The target is a PadR family transcriptional regulator from Bacillota.

Target sequence: MGGKSRGPLTEPMFYVLMSFLKRDMCGTEITEFVERRTGGRVRLGPGTLYTLLGKFQDEKLIEETEVDGRKRTYHLTSKGRSVYQEELDRLRQCVQDADEEELP

Starting minibinder sequence: SNILYEFLDQYISDPEAAIFVENLGDKADKAGSLGETIQAVRDQLAELDQHPDLIKPIPDYYNGLKAVLKKLEAEQ

Here is the predicted structure of the unmutated complex.
């Protein structure tokens, strides 16, 4: 047994991981992406972002790639992409289950 | 240069302050007035005040930012 499956992500965690899917990101870019992607429903203050990025680094889901002036850029690891994909699959199953229950 | 930017530059190399430095620098870059800059500083201090665990690794940044706020308010 390789260990337990990771539990669900919080909504901010899910969108932060999503922000990395197309490119490496710095803190400001993550905040802007999440706000734009969610139409303002999810907003990240710097304290929340500090905590989430620290947690993701500790768990090896992201890694720092470079520092340029005030900006630190992070990269999504293959483990981080897998964690994102597991949550997406879980959410798809939830939607499927609800759709099937609502059928006449 | 500007009091806030000179302060932020002191913390560019501090990995524990980095997210806060980047956030506040971006807001200051986008501010169209001293009042907006002051509000951005107030907002970050308010967040830190509600989360003492975030202050613990960056006490000099936190205290310095409070001093910067006082200087900016004096210019208002």
């Amino acid at each position: 047994m390789g260990g337990k499956s990771r539990g669900p992500l919080t909504e901010p965690m899910f969108y932060v991981l999503m922000s990395f899917l197309k490119r490496d990101m710095c803190g400001t870019e993550i905040t802007e992406f999440v706000e734009r992607r969610t139409g303002g429903r999810v907003r990240l203050g710097p304290g929340t972002l500090y905590t989430l990025l620290g947690k993701f680094q500790d768990e090896k889901l992201i890694e720092e790639t470079e520092v340029d002036g005030r900006k630190r850029t992070y990269h999504l690891t293959s483990k981080g992409r897998s964690v994102y994909q597991e949550e997406l699959d879980r959410l798809r199953q939830c939607v499927q289950d609800a759709d099937e229950e609502e059928l006449p | 240069s500007n009091i806030l930017y000179e302060f932020l530059d002191q913390y560019i190399s501090d990995p524990e302050a980095a997210i806060f430095v980047e956030n506040l620098g971006d807001k200051a870059d986008k501010a169209g007035s001293l009042g907006e800059t002051i509000q951005a500083v107030r907002d970050q201090l308010a967040e830190l005040d509600q989360h003492p665990d975030l202050i613990k690794p960056i006490p000099d940044y936190y205290n310095g930012l409070k001093a910067v706020l006082k200087k900016l308010e004096a210019e208002q």

All structures and outcomes described here are computed predictions, and none comes from an experiment.

Glu22Leu comes out far behind the starting design in the prediction. Glu22, on the binder's second helix, lies against target Cys26, Gly27, Thr28 and Lys71, hydrogen bonding to the backbone of Gly27 and Thr28 and to the Thr28 side chain. Leucine cannot form these bonds, which probably explains why the variant has no reliable placement on the target.

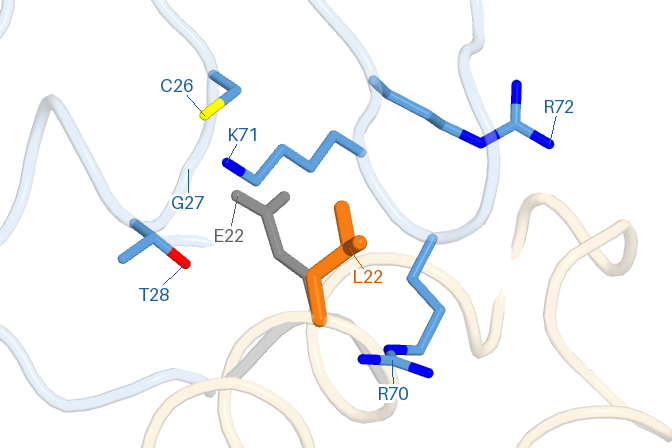
Glu22Leu overlaid on the earlier pose near target Gly27, Thr28 and Lys71, with the old side chain gray, the new one orange and target residues blue. Throughout, dashed lines are the polar contacts of just the one model drawn; the text counts only contacts that most of the models share.

Val21Tyr, one position back on that helix, falls behind the starting design. Valine rests against target Arg70, in a loop, whereas with tyrosine the binding mode becomes uncertain. The aromatic ring may be too bulky for a space that suits a short, branched side chain.

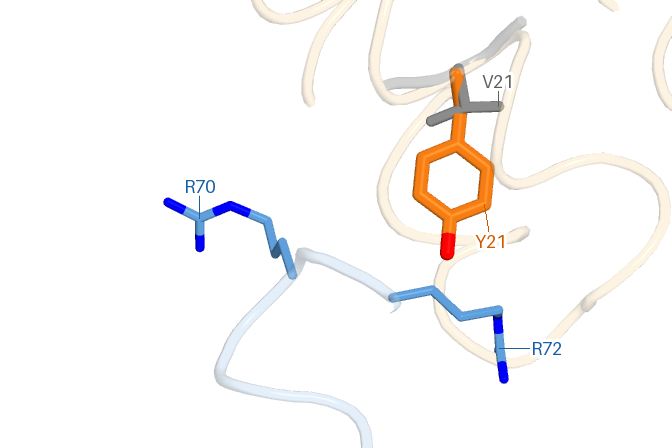
Val21Tyr beside target Arg70 and Arg72.

With Val21Ala, the prediction puts the binder far behind the start. Alanine removes the methyl groups that valine offers to target Arg70, and the complex is again poorly defined. Taken with the tyrosine result, this suggests that the position needs a nonpolar side chain of about valine's size.

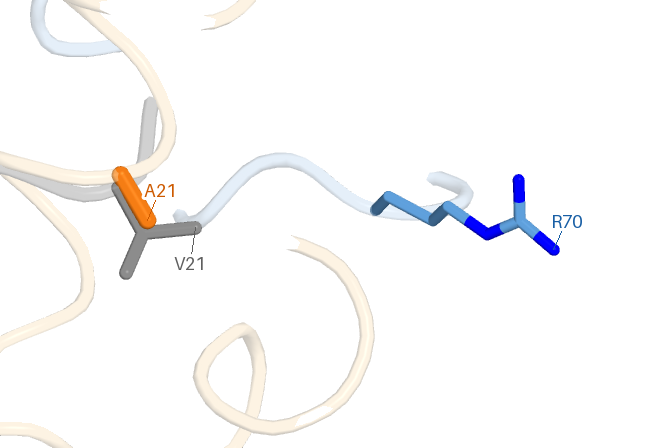
Val21Ala next to target Arg70.

Glu16His comes out ahead and becomes the current lead. In the loop before the binder's second helix, glutamate and histidine both hydrogen bond to target Tyr50, so the contacts alone do not explain the gain. A largely neutral ring may simply be a better neighbour for tyrosine than a charged carboxylate.

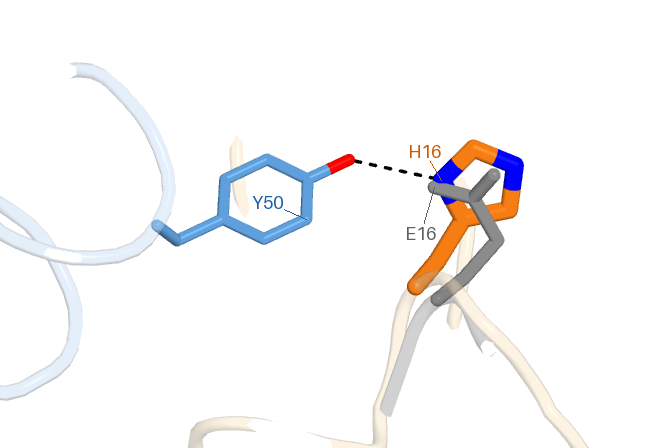
Glu16His with target Tyr50.

Ile19Arg, made with His16 in place, lands far behind the current lead. From the second helix, isoleucine covers a nonpolar patch formed by target Pro46, Leu49 and Tyr50. The arginine variant finds no convincing orientation, plausibly because a long, charged side chain is costly to bury against that surface.

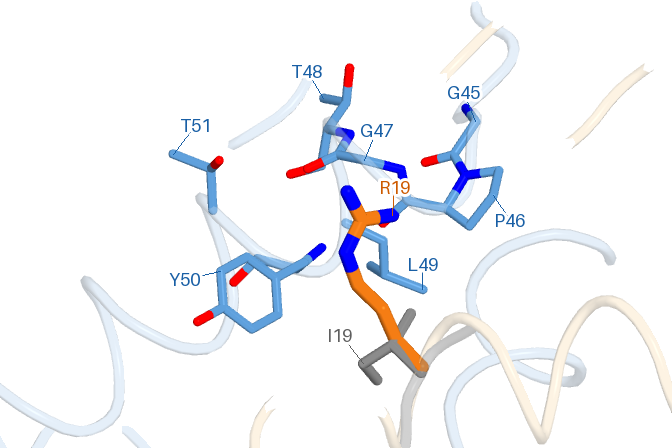
Ile19Arg superimposed on the earlier pose, with target Pro46, Leu49 and Tyr50.

Glu22Phe also comes out far behind in the prediction. The binder gives up glutamate's hydrogen bonds to target Gly27 and Thr28, and its position can no longer be trusted. As with leucine, added hydrophobic surface seems to be no replacement for a carboxylate at the start of this target helix.

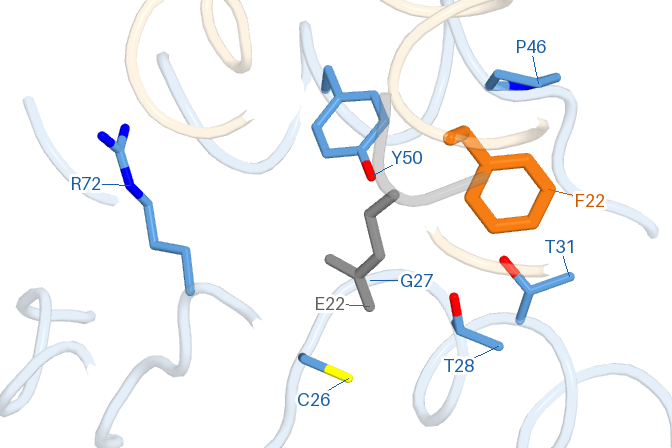
Glu22Phe among target residues including Cys26, Gly27 and Thr28.

Leu8Tyr, in the binder's first helix, trails the current lead by a wide margin. Leucine only grazes target Arg70, yet the tyrosine variant has no dependable docking arrangement. So slight a contact does not account for the result, though the larger ring might disturb the packing of the binder's own helices.

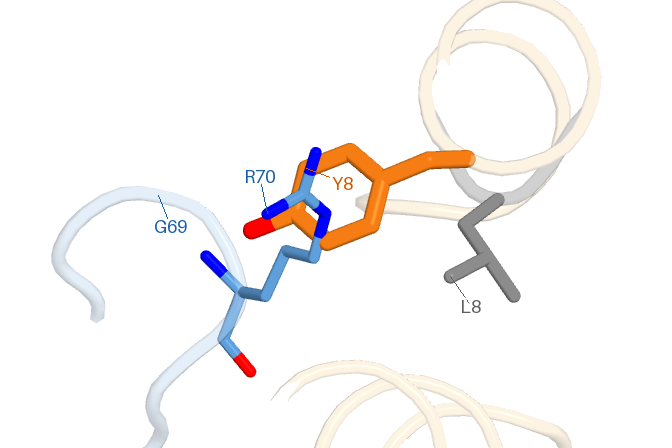
Leu8Tyr laid over the earlier pose near target Gly69 and Arg70.

His16Tyr comes out behind, so histidine stays in this binder loop. Its hydrogen bond to target Tyr50 gives way to a glancing contact in the variant. Tyrosine's hydroxyl probably reaches too far to reproduce the bond, and an aromatic ring alone appears insufficient.

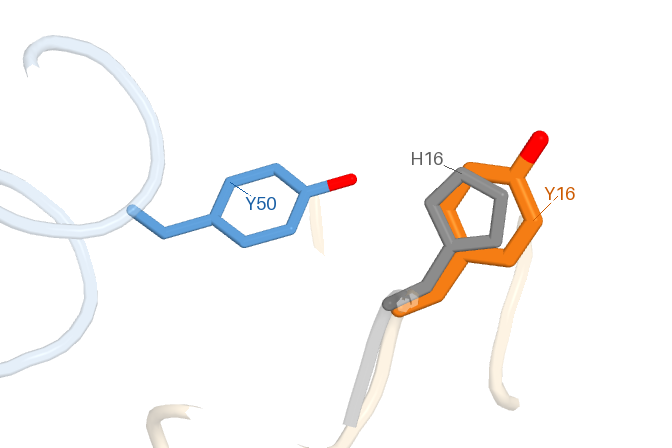
His16Tyr alongside target Tyr50.

The prediction places Glu47Asp ahead, and it joins His16 in the current lead. On the binder's third helix, both acids touch target Pro46 and hydrogen bond to the backbone of target Gly47, although aspartate lacks glutamate's contact with target Gly45 in this model. Binder His51 now meets target Gly47, while binder Ile19 loses target Leu49. The shorter side chain may hold the same bond with less flexibility and let the neighbouring loop settle closer.

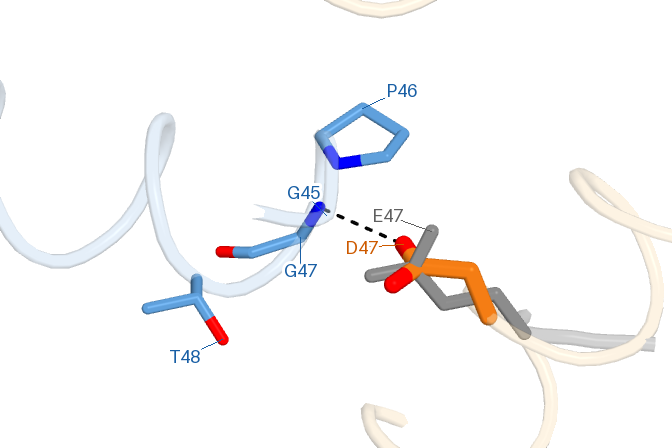
Glu47Asp with target Gly45, Pro46, Gly47 and Thr48.

Asn23Gln, on the second helix, falls behind the current lead. Both amides lie against target Pro46, so the contacts offer no clear reason. Length alone is a doubtful explanation when the longer side chain keeps the same partner.

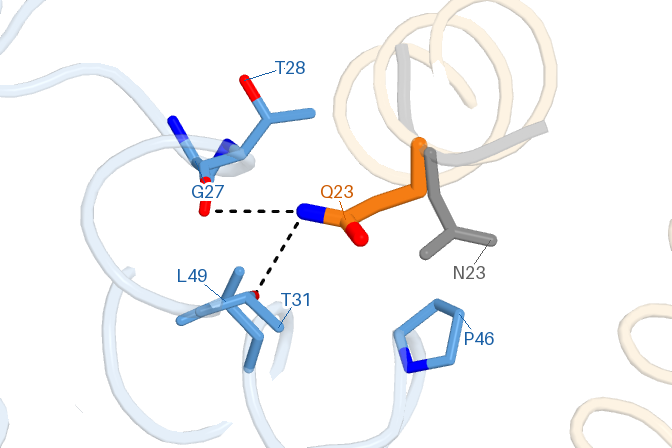
Asn23Gln near target Thr28, Pro46 and Leu49.

Pro57Lys comes out ahead and is carried forward with His16 and Asp47. Proline, in the binder's fourth helix, has no lasting contact with the target, whereas lysine reaches target Tyr50. Binder Ile19 also regains target Leu49 and adds target Leu53. Lysine's methylene chain can lie along an aromatic ring, and removing proline may relax the helix, so either effect could contribute.

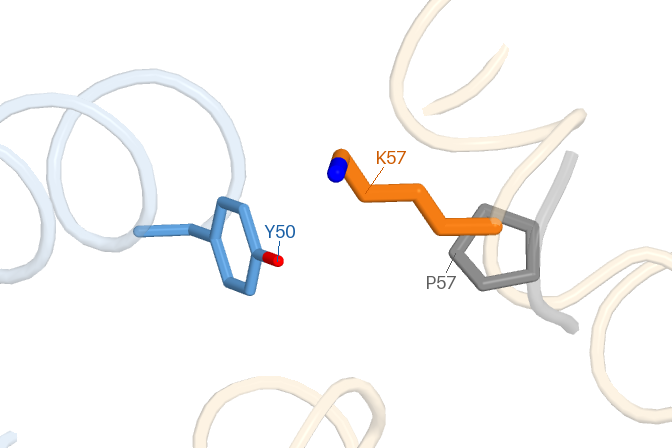
Pro57Lys beside target Tyr50.

Glu22Leu, repeated on this new lead, again ends up far behind in the prediction. Glutamate's hydrogen bonds to target Gly27 and Thr28 are unavailable to leucine, and no well-defined complex emerges. The gains elsewhere apparently cannot compensate for losing this polar anchor.

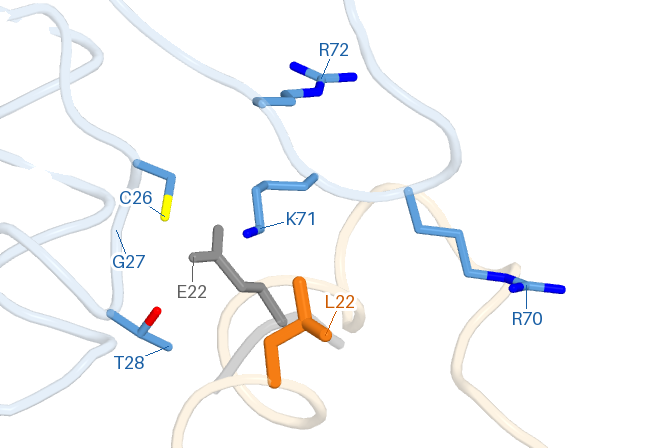
Glu22Leu with target Cys26, Gly27, Thr28, Arg70 and Lys71.

Asp29Trp leaves the binder behind the current lead. Aspartate, late in the second helix, forms a salt bridge with target Arg70, while tryptophan finds no consistent partner. Binder Asp9 pairs with that arginine instead, and binder Ile12 loses touch with target Gly69. The large ring seems to add nothing to the interface and may unsettle the fit along this target loop.

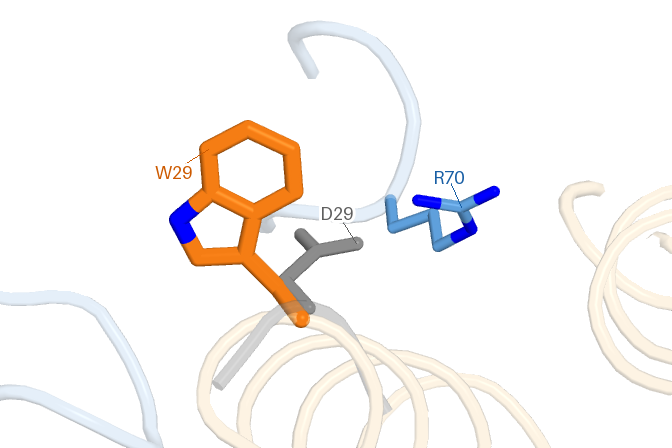
Asp29Trp near target Arg70.

Phe20Tyr comes out about level with the current lead and is not kept. Phenylalanine, on the second helix, sits against target Pro46, Gly47 and Tyr50. Tyrosine retains the proline and glycine contacts and hydrogen bonds to the Gly47 backbone, but loses Tyr50. The new bond and the lost packing may roughly cancel.

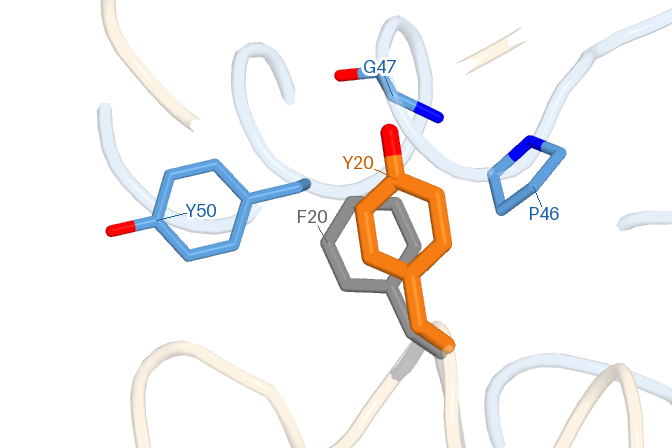
Phe20Tyr with target Pro46, Gly47 and Tyr50.

At the same position, Phe20Ser drops far behind. Serine merely brushes target Pro46, where the ring also covered target Gly47 and Tyr50. Binder Ile19 loses target Leu53, and binder Leu54 loses target Gly47. Binder His51 gains packing and a backbone hydrogen bond at target Thr48, but this seems poor compensation for the missing aromatic bulk.

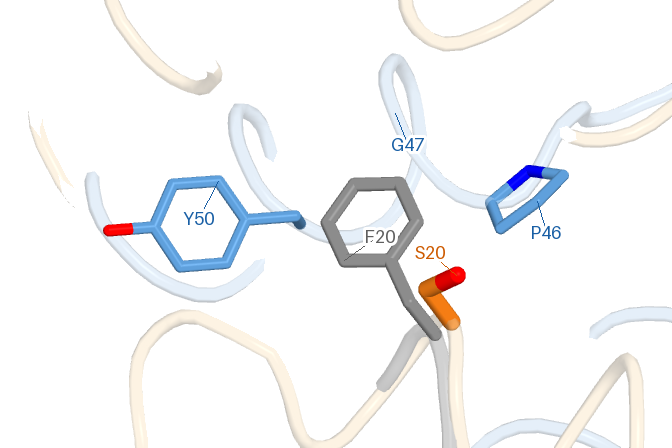
Phe20Ser facing target Pro46, Gly47 and Tyr50.

Asn23Glu runs about even in the prediction, and the current lead keeps asparagine. Either residue touches target Pro46, while the salt bridge to target Arg70 passes from binder Asp29 to binder Asp9. Because glutamate is about as long as glutamine, size alone cannot explain why Asn23Gln falls behind.

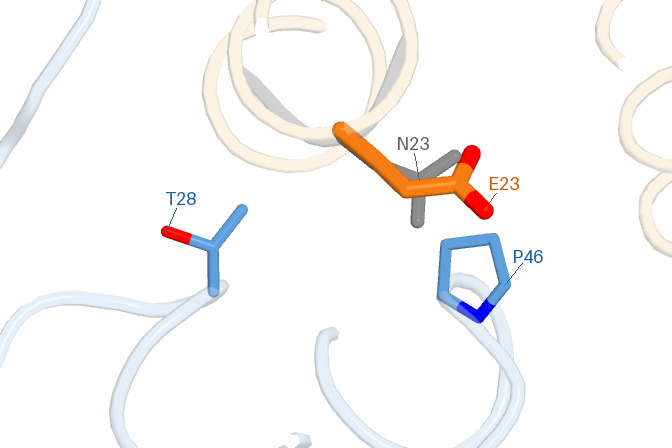
Asn23Glu near target Thr28 and Pro46.

Asp47Leu comes out far behind the current lead. Leucine still touches target Pro46 but loses the contact with target Gly45 and the hydrogen bond to the target Gly47 backbone. Binder His51 and Leu54 also come away from that glycine, and binder Ile19 from target Tyr50. The bond, which both aspartate and glutamate provide, probably holds this side of the interface in register.

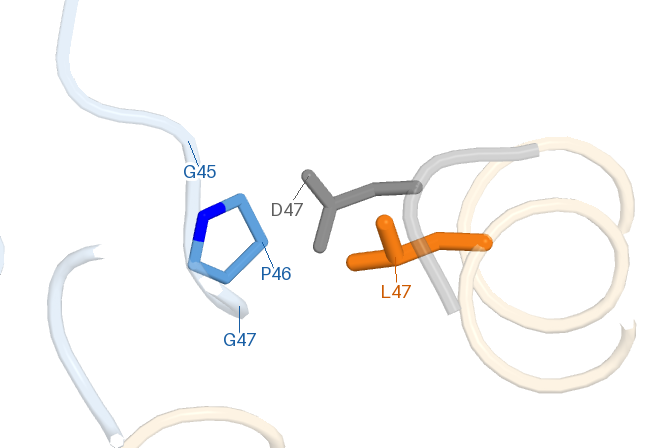
Asp47Leu beside target Gly45, Pro46 and Gly47.

Leu54Phe, in the fourth helix, puts the binder far behind in the prediction. Phenylalanine keeps leucine's contacts with target Gly47 and Tyr50 and adds target Thr51, while binder Ile19 loses target Leu53. These changes hardly explain so large a drop, though the rigid ring may wedge the surfaces apart.

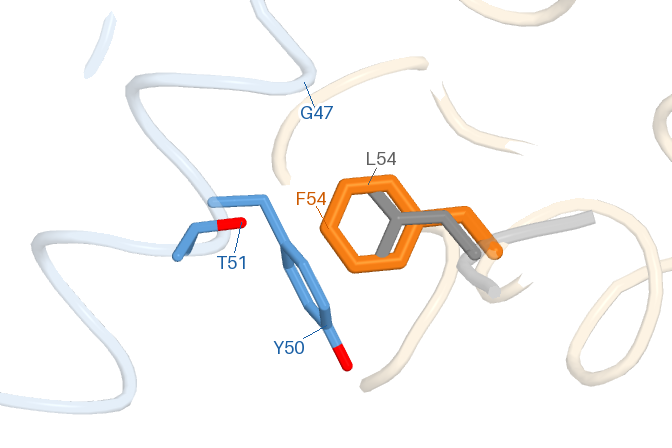
Leu54Phe with target Gly47, Tyr50 and Thr51.

The best design overall is Glu16His/Glu47Asp/Pro57Lys, which comes out far ahead of the start and has a confidently predicted interface.

Final sequence: SNILYEFLDQYISDPHAAIFVENLGDKADKAGSLGETIQAVRDQLADLDQHPDLIKKIPDYYNGLKAVLKKLEAEQ

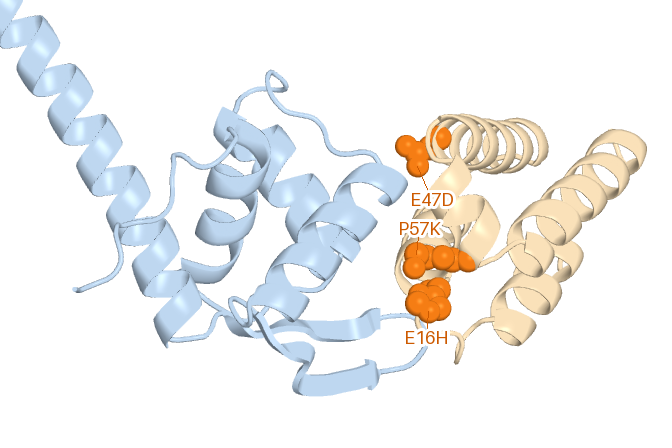
The whole final complex, with the target pale blue, the binder pale orange and the Glu16His/Glu47Asp/Pro57Lys side chains as orange spheres.

Against this target, the predictions favor a nonpolar centre flanked by acidic side chains that hydrogen bond to the target's backbone. Binder Glu22 does this at target Gly27 and Thr28, and binder position 47 at target Gly47, where aspartate is preferred to glutamate. Between them, binder Ile19 and an aromatic residue at position 20 cover the target surface made by Pro46, Gly47, Leu49, Tyr50 and Leu53.

Around target Tyr50, the favored binder residues are histidine at 16 for a hydrogen bond, leucine at 54 for a close fit and lysine at 57 for reach. Target Arg70 is best served by a compact valine at binder position 21 and a nearby acid such as binder Asp29. Binder position 23 accepts asparagine or glutamate more readily than glutamine.

The predictions disfavor hydrophobic replacements for either acidic anchor, arginine at binder position 19, and shrinking the side chain at 20 or 21. They also argue against larger aromatic rings at binder positions 8, 16, 21, 29 and 54, even where the ring touches more of the target.